# Fitting a nanobody to a plant BTB domain protein

How does a binder grip a surface where greasy and charged side chains lie side by side? Covering nonpolar groups is favorable, but burying a charge is costly unless a partner replaces the water around it. A largely helical site on a BTB domain-containing protein from Triticinae poses this problem for a nanobody. All structures and binding changes described here are computed predictions, with no measurement to confirm them.

Target sequence: MQPAVFRALLHFIYTDSLPGGEDEDTEMAQLLLVAADRYAMERLKLVCQSILCKDLNVDTVATTLALADQHNCDELKDGCLEFIEISDTNAMDDVVATQGFKDLKVTCPSLIVDALEKRRKFRKA

Starting nanobody: QVQLVESGGGLVQAGGSLRLSCAASGSILSINYEGWYRQAPGKQRELVATIRGNEYPNYADSVKGRFTISRDNAKNTVYLQMNSLKPEDTAVYYCRHKDFGPPSSSEYWGQGTQVTVSS

Here is the predicted structure of the unmutated complex.
């Protein structure tokens, strides 16, 4: 566990809040989601999901989708799939170009199929 | 409990306009996804437009340039301005509101409002 992640876990245990507040970034929230799932910290896990869902954008959605699937975050997973479904052509081109999407194509191609099928249904209507 | 009340539907001639409203009442969590969906008889319900707080709205290709989604935060109300209406826009329109917040999230649907576009 990275030292910064461990300090944030301790801070949450003692204060019921994250140390950064507005300084918490998407990468830290992703690392904390993984740690919260590993240590069964369900309230922190939900807090991380809320931060990640609020901060969804073309650069983060593929990585967040993979984490949500891996860590059984059904609501966050659905939020990521919804983001992809409603994205216009330019936004989707940006998503496809991310390292997160390239990684997902290799590690979990079934998620790619799910995302593209959901998008196809929306766009064909 | 959140309650959604849709209004503004009706019968309009092709080329006309309608403005749908969806007023939300009750508890609101920290993150809101709001949107309009529609379902014509015998078809699947489809997404029409979404908005996330004051972020850039998104639209189905079939309504881009004709429909505008907006939100009035003071009234906790989301609107769908529908211009240049076509007979193909005839459907029941549903408002959807999804909140995220610990410990849970909640999804709410309105009862639907009928929009009928005559030729």
């Amino acid at each position: 566990m990275q030292p910064a992640v461990f300090r944030a876990l301790l801070h949450f245990i003692y204060t019921d809040s994250l140390p950064g507040g507005e300084d918490e970034d998407t990468e830290m929230a992703q690392l904390l989601l993984v740690a919260a799932d590993r240590y069964a910290m369900e309230r922190l896990k939900l807090v991380c999901q809320s931060i990640l869902c609020k901060d969804l954008n073309v650069d983060t959605v593929a990585t967040t989708l993979a984490l949500a699937d891996q860590h059984n975050c059904d609501e966050l997973k659905d939020g990521c799939l919804e983001f992809i479904e409603i994205s216009d052509t330019n936004a989707m081109d940006d998503v496809v170009a991310t390292q997160g999407f390239k990684d997902l194509k290799v590690t979990c191609p079934s998620l790619i199929v799910d995302a593209l099928e959901k998008r196809r249904k929306f766009r064909k209507a | 409990q959140v309650q959604l009340v849709e209004s503004g539907g009706g019968l309009v001639q092709a080329g006309g306009s309608l403005r749908l409203s969806c007023a939300a009442s009750g508890s609101i969590l920290s993150i809101n996804y709001e949107g309009w969906y529609r379902q014509a008889p015998g078809k699947q319900r489809e997404l029409v437009a979404t908005i996330r707080g004051n972020e850039y709205p998104n639209y189905a290709d079939s309504v881009k340039g004709r429909f505008t989604i907006s939100r009035d935060n003071a009234k906790n109300t989301v609107y769908l301005q529908m211009n240049s209406l076509k007979p193909e826009d005839t459907a029941v329109y549903y408002c959807r509101h999804k909140d995220f917040g610990p410990p849970s999230s909640s999804e709410y649907w309105g009862q639907g409002t009928q929009v009928t576009v005559s030729s």

Numbering runs sequentially along each chain, not by an antibody scheme. Target residues are labelled as such, and all others belong to the nanobody, whose binding loops are CDR1, CDR2 and CDR3. Each mutant is built from and compared with the working design, the best so far, which is initially the starting nanobody.

## I31Q/P102Q/S104D

Ile31 in CDR1 rests against target Ser50 and Lys54. In CDR3, Pro102 grazes target Leu46 and Ser50, and Ser104 grazes target Glu75. Is this mutant predicted to bind better or worse?

Result: Far worse, and the swaps are dropped. No reliable bound arrangement emerges, so there are no new contacts to inspect. Losing the nonpolar contact of Ile31 may contribute, but its effect is not isolated.

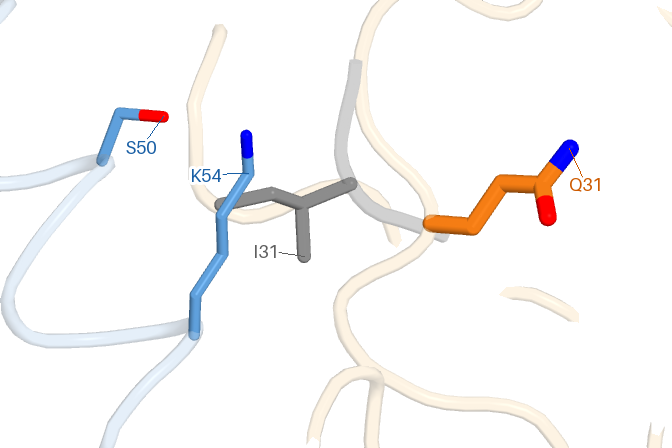
I31Q beside target Ser50 and Lys54, with the old side chain gray, the new one orange and target residues blue, as in every close-up. In every panel, a dashed line is a polar contact in that particular model; only those that persist from model to model count as bonds in the text.

## Y33T/T50S/S105D

Tyr33 in CDR1 brushes target Leu56, Thr50 in CDR2 lies against target Ile86, and Ser105 in CDR3 meets target Glu75. What do these swaps do to predicted binding?

Result: Predicted binding weakens, and the working design stands. The mutant cannot be placed with confidence. Plausibly, Ser50 lacks a useful methyl group, or Asp105 repels target Glu75.

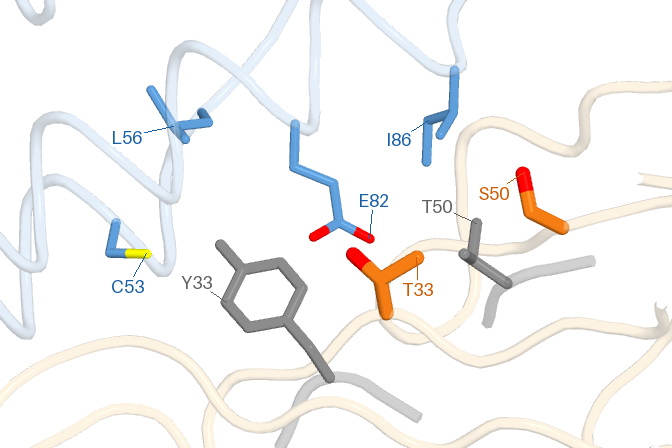
Y33T and T50S with target Cys53, Leu56, Glu82 and Ile86.

## N32I/G53A/E107N

Asn32 in CDR1, Gly53 in CDR2 and Glu107 in CDR3 have no lasting contact with the target. Does this mutant outperform the working design?

Result: Yes, it is predicted to bind better and becomes the working design. The nanobody shifts, setting Ile32 against target Cys53 and Lys54, and Ala53 against the same lysine, while Asn107 stays unengaged. Ser30 and Tyr33 gain hydrogen bonds to target Ser50 and Glu82, respectively, although Ile31 loses its packing. The added nonpolar surface probably helps, since a lysine's hydrocarbon stem makes a good packing partner.

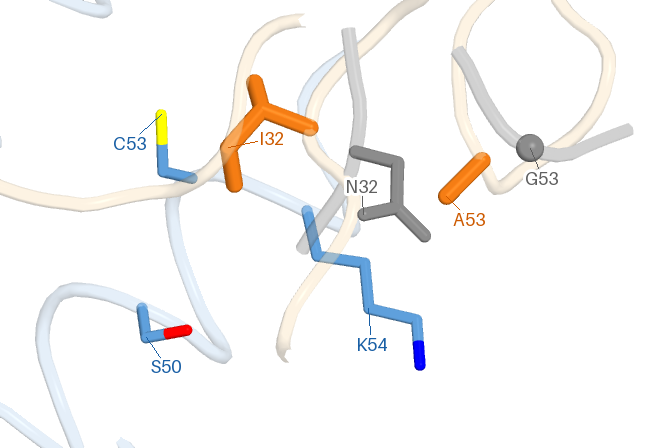
N32I and G53A with target Ser50, Cys53 and Lys54, the earlier nanobody overlaid on the new pose.

## S30N/I31V/R52Y

In CDR1, Ser30 hydrogen-bonds to target Ser50 and Ile31 now only skims target Lys54. Arg52 in CDR2 bonds to the backbone of target Cys53 and lies across target Leu56 and Phe83. Should this mutant bind better or worse?

Result: Better; predicted binding improves, and all three swaps carry forward. Tyr52 keeps both nonpolar partners, while Asn30 and Val31 lightly touch target Lys54. New hydrogen bonds join the Leu29 backbone to target Lys54, and Asn54 to the backbone of target Asp55. An aromatic ring suits the greasy patch, but the gain may equally come from these neighboring bonds.

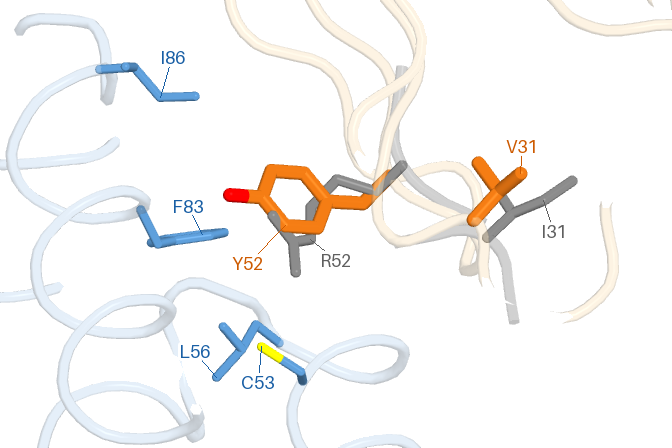
R52Y and I31V with target Cys53, Leu56, Phe83 and Ile86.

## L29Y/I32F/A53Y/F100H

The Leu29 backbone and Ala53 both engage target Lys54, and Ile32 meets target Cys53. Phe100 in CDR3 spreads over target Leu46, Gln49, Ser50, Cys53 and Glu75. How does binding respond?

Result: Predicted binding becomes much weaker, so nothing is kept. Phe32 reaches target Leu56 and Gly79, but Tyr29 disengages, Tyr53 only grazes target Lys54, and His100 retains just target Cys53. Three bulkier side chains may disturb the fit while histidine gives up the phenylalanine's broad coverage.

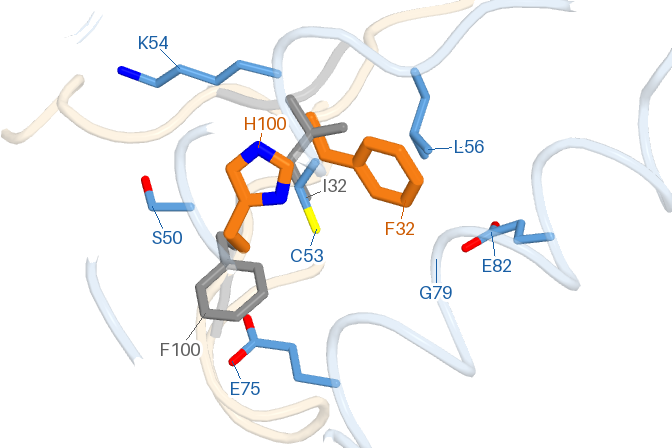
F100H and I32F with target Ser50, Cys53, Lys54, Leu56, Glu75, Gly79 and Glu82.

## N30D/A53W/N54Y/K98I

Asn30 brushes target Lys54, and Ala53 sits against it. Asn54 in CDR2 bonds to the backbone of target Asp55 and Leu56, while Lys98 in CDR3 just reaches target Glu82. Does this mutant beat the working design?

Result: No, it is predicted to underperform and is set aside. In a shifted pose, Trp53 meets target Cys53 and Lys54, Tyr54 meets target Phe83, and Ile98 meets target Glu75. These contacts apparently fail to repay the loss of the Asn54 bonds and the hold of Leu47 and Thr50 on target Ile86.

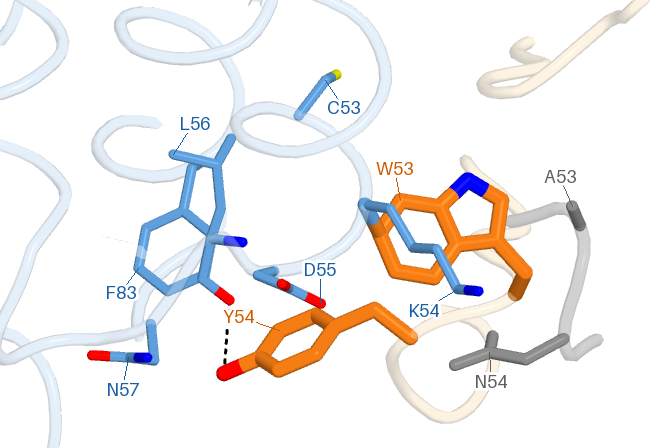
N54Y and A53W with target Cys53 through Asn57 and Phe83, the earlier nanobody overlaid on the new pose.

## L29S/P102E/S104G

Leu29 in CDR1 bonds through its backbone to target Lys54, whereas Pro102 and Ser104 have no consistent partner. Is this mutant expected to bind better or worse?

Result: Much worse; predicted binding drops sharply, and the working design stays. Ser29 only skims target Lys54, Glu102 and Gly104 remain unengaged, and Asn54 lets go of target Asp55. Ser105 gains a hydrogen bond to target Glu75. These modest changes do not explain so large a drop.

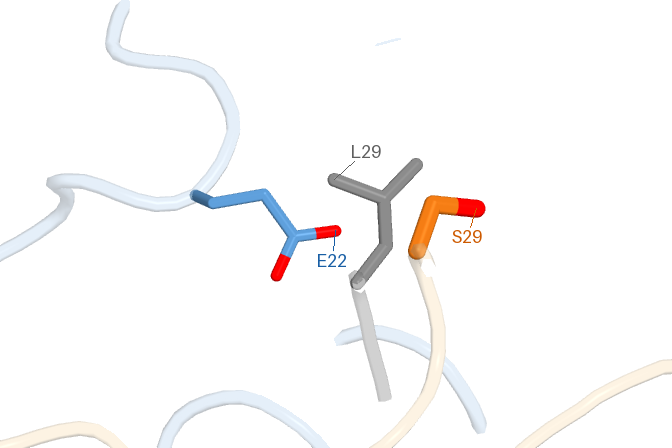
L29S with target Glu22.

## Y33L/P57I/P102E

Tyr33 lies against target Glu82 and hydrogen-bonds to it. Pro57 in CDR2 and Pro102 in CDR3 make no stable contact. What consequence do these swaps have?

Result: Predicted binding becomes stronger, and this is the new working design. Leu33 gives up the hydrogen bond and Ile57 has no partner, but Glu102 settles against target Leu46. Asn30 replaces Leu29 in bonding to target Lys54, and Tyr52 trades target Leu56 for Ile86. The benefit may come from the loops resettling. P102E also appears in the previous mutant, so it does not ensure a gain.

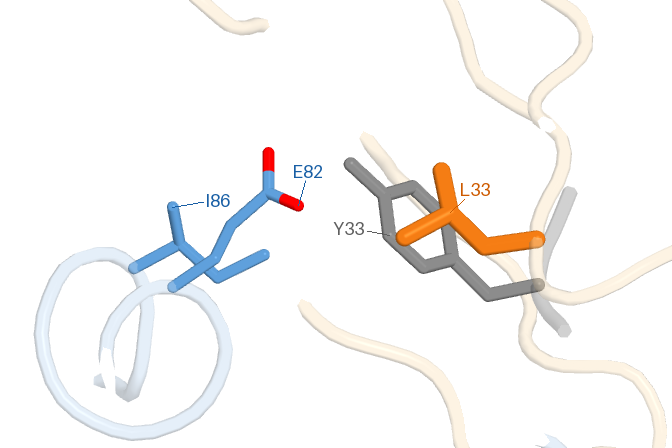
Y33L with target Glu82 and Ile86.

## Y56H/S104G/S105T

Tyr56 in CDR2 covers target Val58 and Phe83. Ser104 grazes target Glu75, to which Ser105 bonds through both backbone and side chain. Does this mutant outperform the working design?

Result: No, predicted binding is on par, and the swaps are not adopted. His56 keeps target Phe83 but loses Val58, and Thr105 still hydrogen-bonds to target Glu75. Retaining a ring and a hydroxyl probably preserves most of what these positions supply.

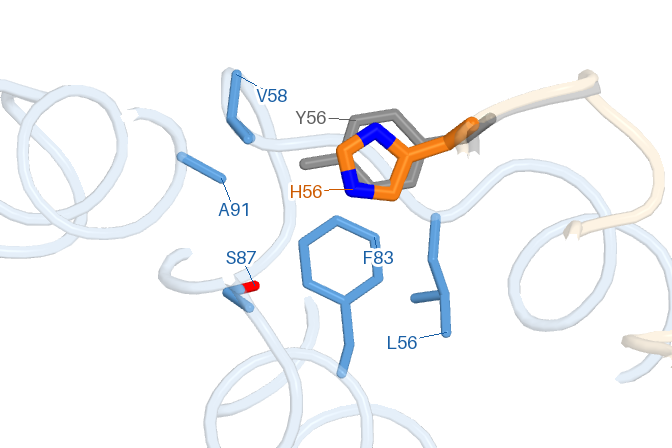
Y56H with target Leu56, Val58, Phe83, Ser87 and Ala91.

## A53E/Y59K/P103N

Ala53 nestles against target Lys54. Tyr59 in CDR2 lightly touches target Asp88, as Pro103 in CDR3 does target Glu75. Should binding get better or worse?

Result: Far worse by prediction, and the mutant is discarded. Despite their opposite charges, Glu53 only brushes target Lys54, and Lys59 finds no partner. Asn103 still grazes target Glu75, while Asn54 loses its hold on target Lys54. A larger, charged residue at position 53 may keep CDR2 from approaching closely.

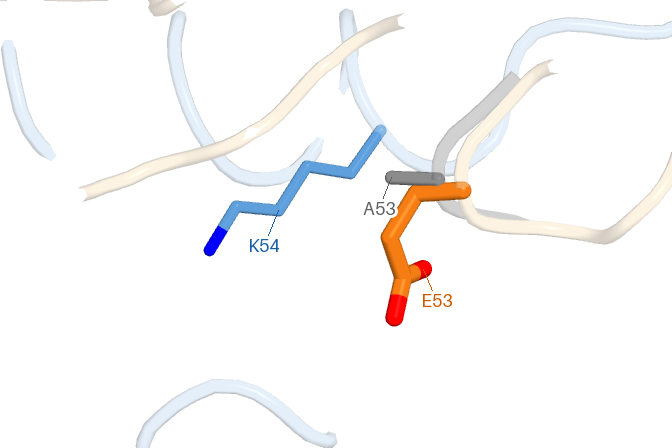
A53E with target Lys54.

## Y52F/F100S/S105H

Tyr52 rests on target Phe83 and Ile86, Phe100 covers target Gln49, Ser50 and Cys53, and Ser105 bonds to target Glu75. What happens to binding?

Result: It is predicted to weaken greatly, so the working design holds. Phe52 keeps both partners, and His105 still bonds to target Glu75, but Ser100 hardly reaches target Ser50. Asn30 and Asn54 also release target Lys54. Removing the ring at position 100 is a likely cause, though the other swaps may contribute.

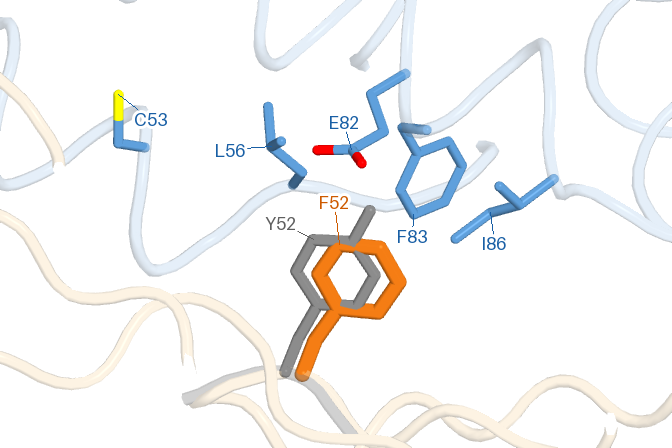
Y52F with target Cys53, Leu56, Glu82, Phe83 and Ile86.

## N54E/R96N/K98H

Asn54 lies along target Lys54 and Asp55, bonding to the backbone of target Lys54 and Leu56. In CDR3, Arg96 and Lys98 each form a salt bridge with target Glu82. Is this mutant an improvement?

Result: No, it is predicted to underperform badly and is dropped. No dependable pose is found. The swaps probably deprive target Glu82 of both positive partners, and may also put an acid beside target Asp55.

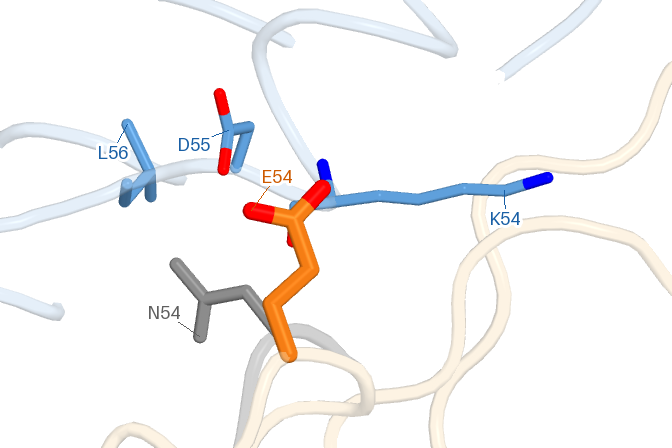
N54E with target Lys54, Asp55 and Leu56, the mutant overlaid on the earlier pose.

## Y52T/E102D/S104G

Tyr52 spans target Phe83 and Ile86, Glu102 leans on target Leu46, and Ser104 skims target Glu75. Would this mutant bind better or worse?

Result: Much worse; computed binding falls steeply, and no swap is kept. Thr52 holds target Phe83 but not Ile86, Asp102 and Gly104 disengage, and Asn54 loses its backbone bond to target Lys54. Threonine may be too short to cover the nonpolar patch.

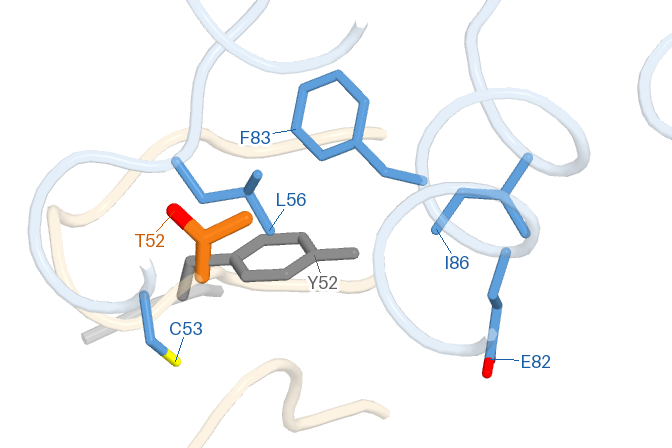
Y52T with target Cys53, Leu56, Glu82, Phe83 and Ile86.

## N30H/Y52N/R96Y/S104I

Asn30 bonds to target Lys54, Tyr52 covers target Phe83 and Ile86, Arg96 pairs with target Glu82, and Ser104 brushes target Glu75. How do these swaps affect binding?

Result: Modelled binding becomes far weaker, leaving the working design in place. The mutant has no trustworthy placement. Losing a salt bridge while presenting a small polar residue to the greasy patch is a plausible explanation.

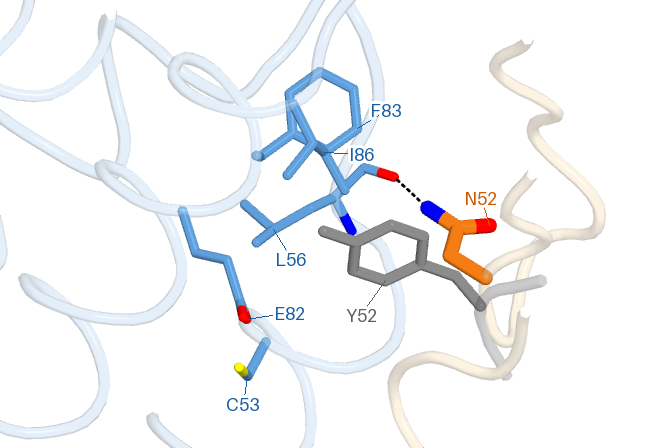
Y52N with target Cys53, Leu56, Glu82, Phe83 and Ile86.

## Y59A/R96T/K98D

Tyr59 has only glancing contact with target Asp88, while Arg96 and Lys98 both pair with target Glu82. Does this mutant surpass the working design?

Result: No, its predicted binding falls far short, and it is set aside. Its position on the target is uncertain. Replacing two positive charges with a neutral residue and an acid probably turns attraction to target Glu82 into repulsion.

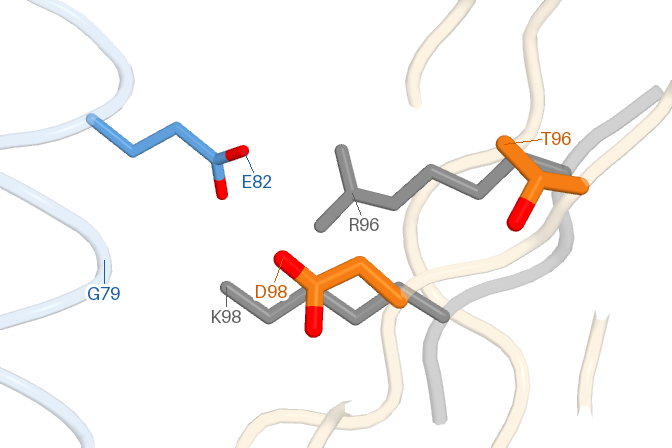
K98D and R96T with target Gly79 and Glu82, the mutant overlaid on the earlier pose.

## Y52R/E102D/S104G

Tyr52 sits on target Phe83 and Ile86, Glu102 meets target Leu46, and Ser104 grazes target Glu75. Is binding expected to be better or worse?

Result: Neither; predicted binding is about the same, and the working design is retained. Arg52 lies across target Leu56 and Phe83 and bonds to the backbone of target Cys53, while Asp102 keeps target Leu46. This mutant differs from Y52T/E102D/S104G only at position 52, so arginine is strongly favored over threonine here. Its long stem probably supplies reach comparable to a ring's.

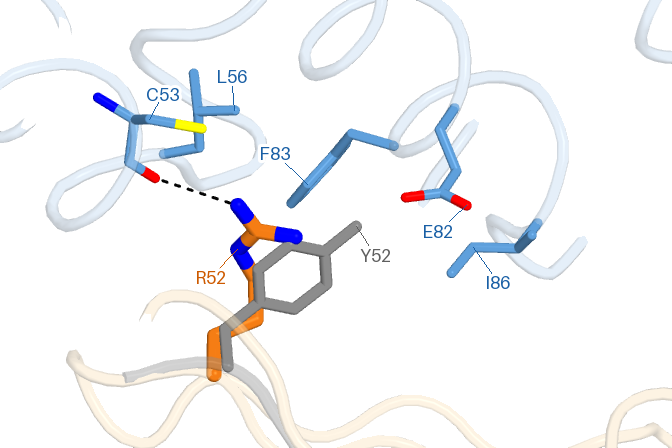
Y52R with target Cys53, Leu56, Glu82, Phe83 and Ile86.

## L29S/D99I/P103Y/S104G

Leu29 now has no lasting target contact, nor does Asp99 in CDR3. Pro103 and Ser104 both skim target Glu75. What consequence do these swaps have for binding?

Result: Predicted binding strengthens, and all four carry forward. Ser29 and Ile99 have no steady partners, and Tyr103 and Gly104 only brush target Leu46. Phe100, however, extends onto target Leu46 and Glu75 as Glu102 leaves that leucine. The swaps may act indirectly by reshaping CDR3 around Phe100, and none can be credited alone.

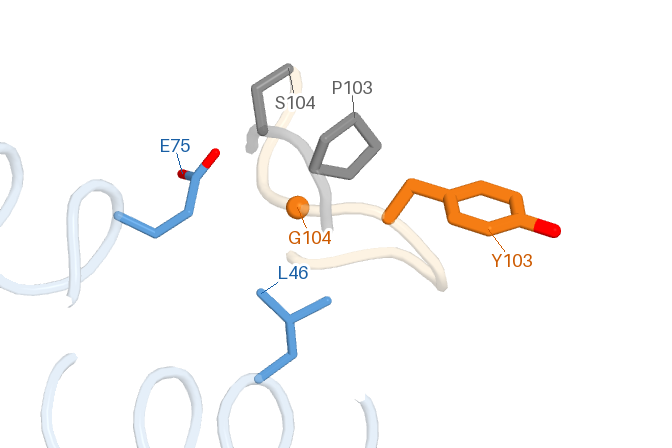
S104G and P103Y with target Leu46 and Glu75, the earlier nanobody overlaid on the new pose.

## The final design

The best design combines N32I/G53A/E107N, S30N/I31V/R52Y, Y33L/P57I/P102E and L29S/D99I/P103Y/S104G. It is predicted to bind far better than the starting nanobody, with a confidently modelled interface.

Final sequence: QVQLVESGGGLVQAGGSLRLSCAASGSISNVILEGWYRQAPGKQRELVATIYANEYINYADSVKGRFTISRDNAKNTVYLQMNSLKPEDTAVYYCRHKIFGEYGSSNYWGQGTQVTVSS

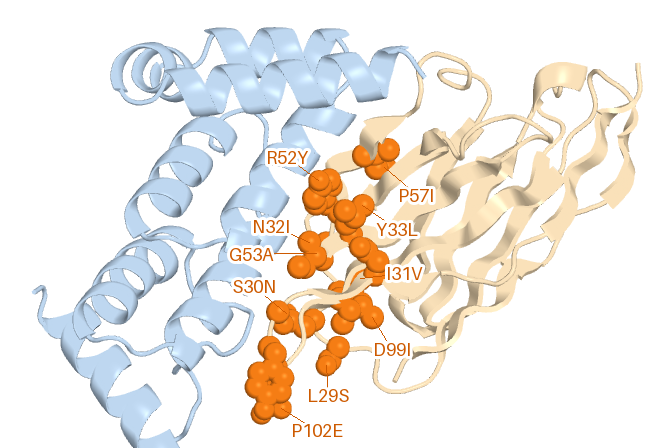
The whole final complex, with the target pale blue, the nanobody pale orange and side chains that differ from the start as orange spheres.

## What this target wants from a binder

The predictions favor broad coverage of the nonpolar patch around target Phe83 and Ile86, supplied by Leu47, Thr50, Tyr52, Tyr56 and Asn58. Position 52 appears to need reach, from tyrosine or arginine. A second anchor is the large nonpolar ring of Phe100, over target Leu46, Gln49, Ser50 and Glu75.

Around these anchors, the favored designs match polar groups with partners. Arg96 and Lys98 offer positive charge to target Glu82, and a hydroxyl at position 105 serves target Glu75. Target Lys54 takes packing from Ile32 and the small Ala53, and hydrogen bonds from Asn30 and Asn54. Framework residues Asp61 and Lys64 add salt bridges to target Arg123 and Asp88, respectively, although no mutant tests them.

Because the swaps come in groups, most single-position lessons remain inferences. With that caution, the predictions argue against short polar residues at 52 or 100, bulky or acidic replacements at 53 and 54, and removing the positive charges that face target Glu82.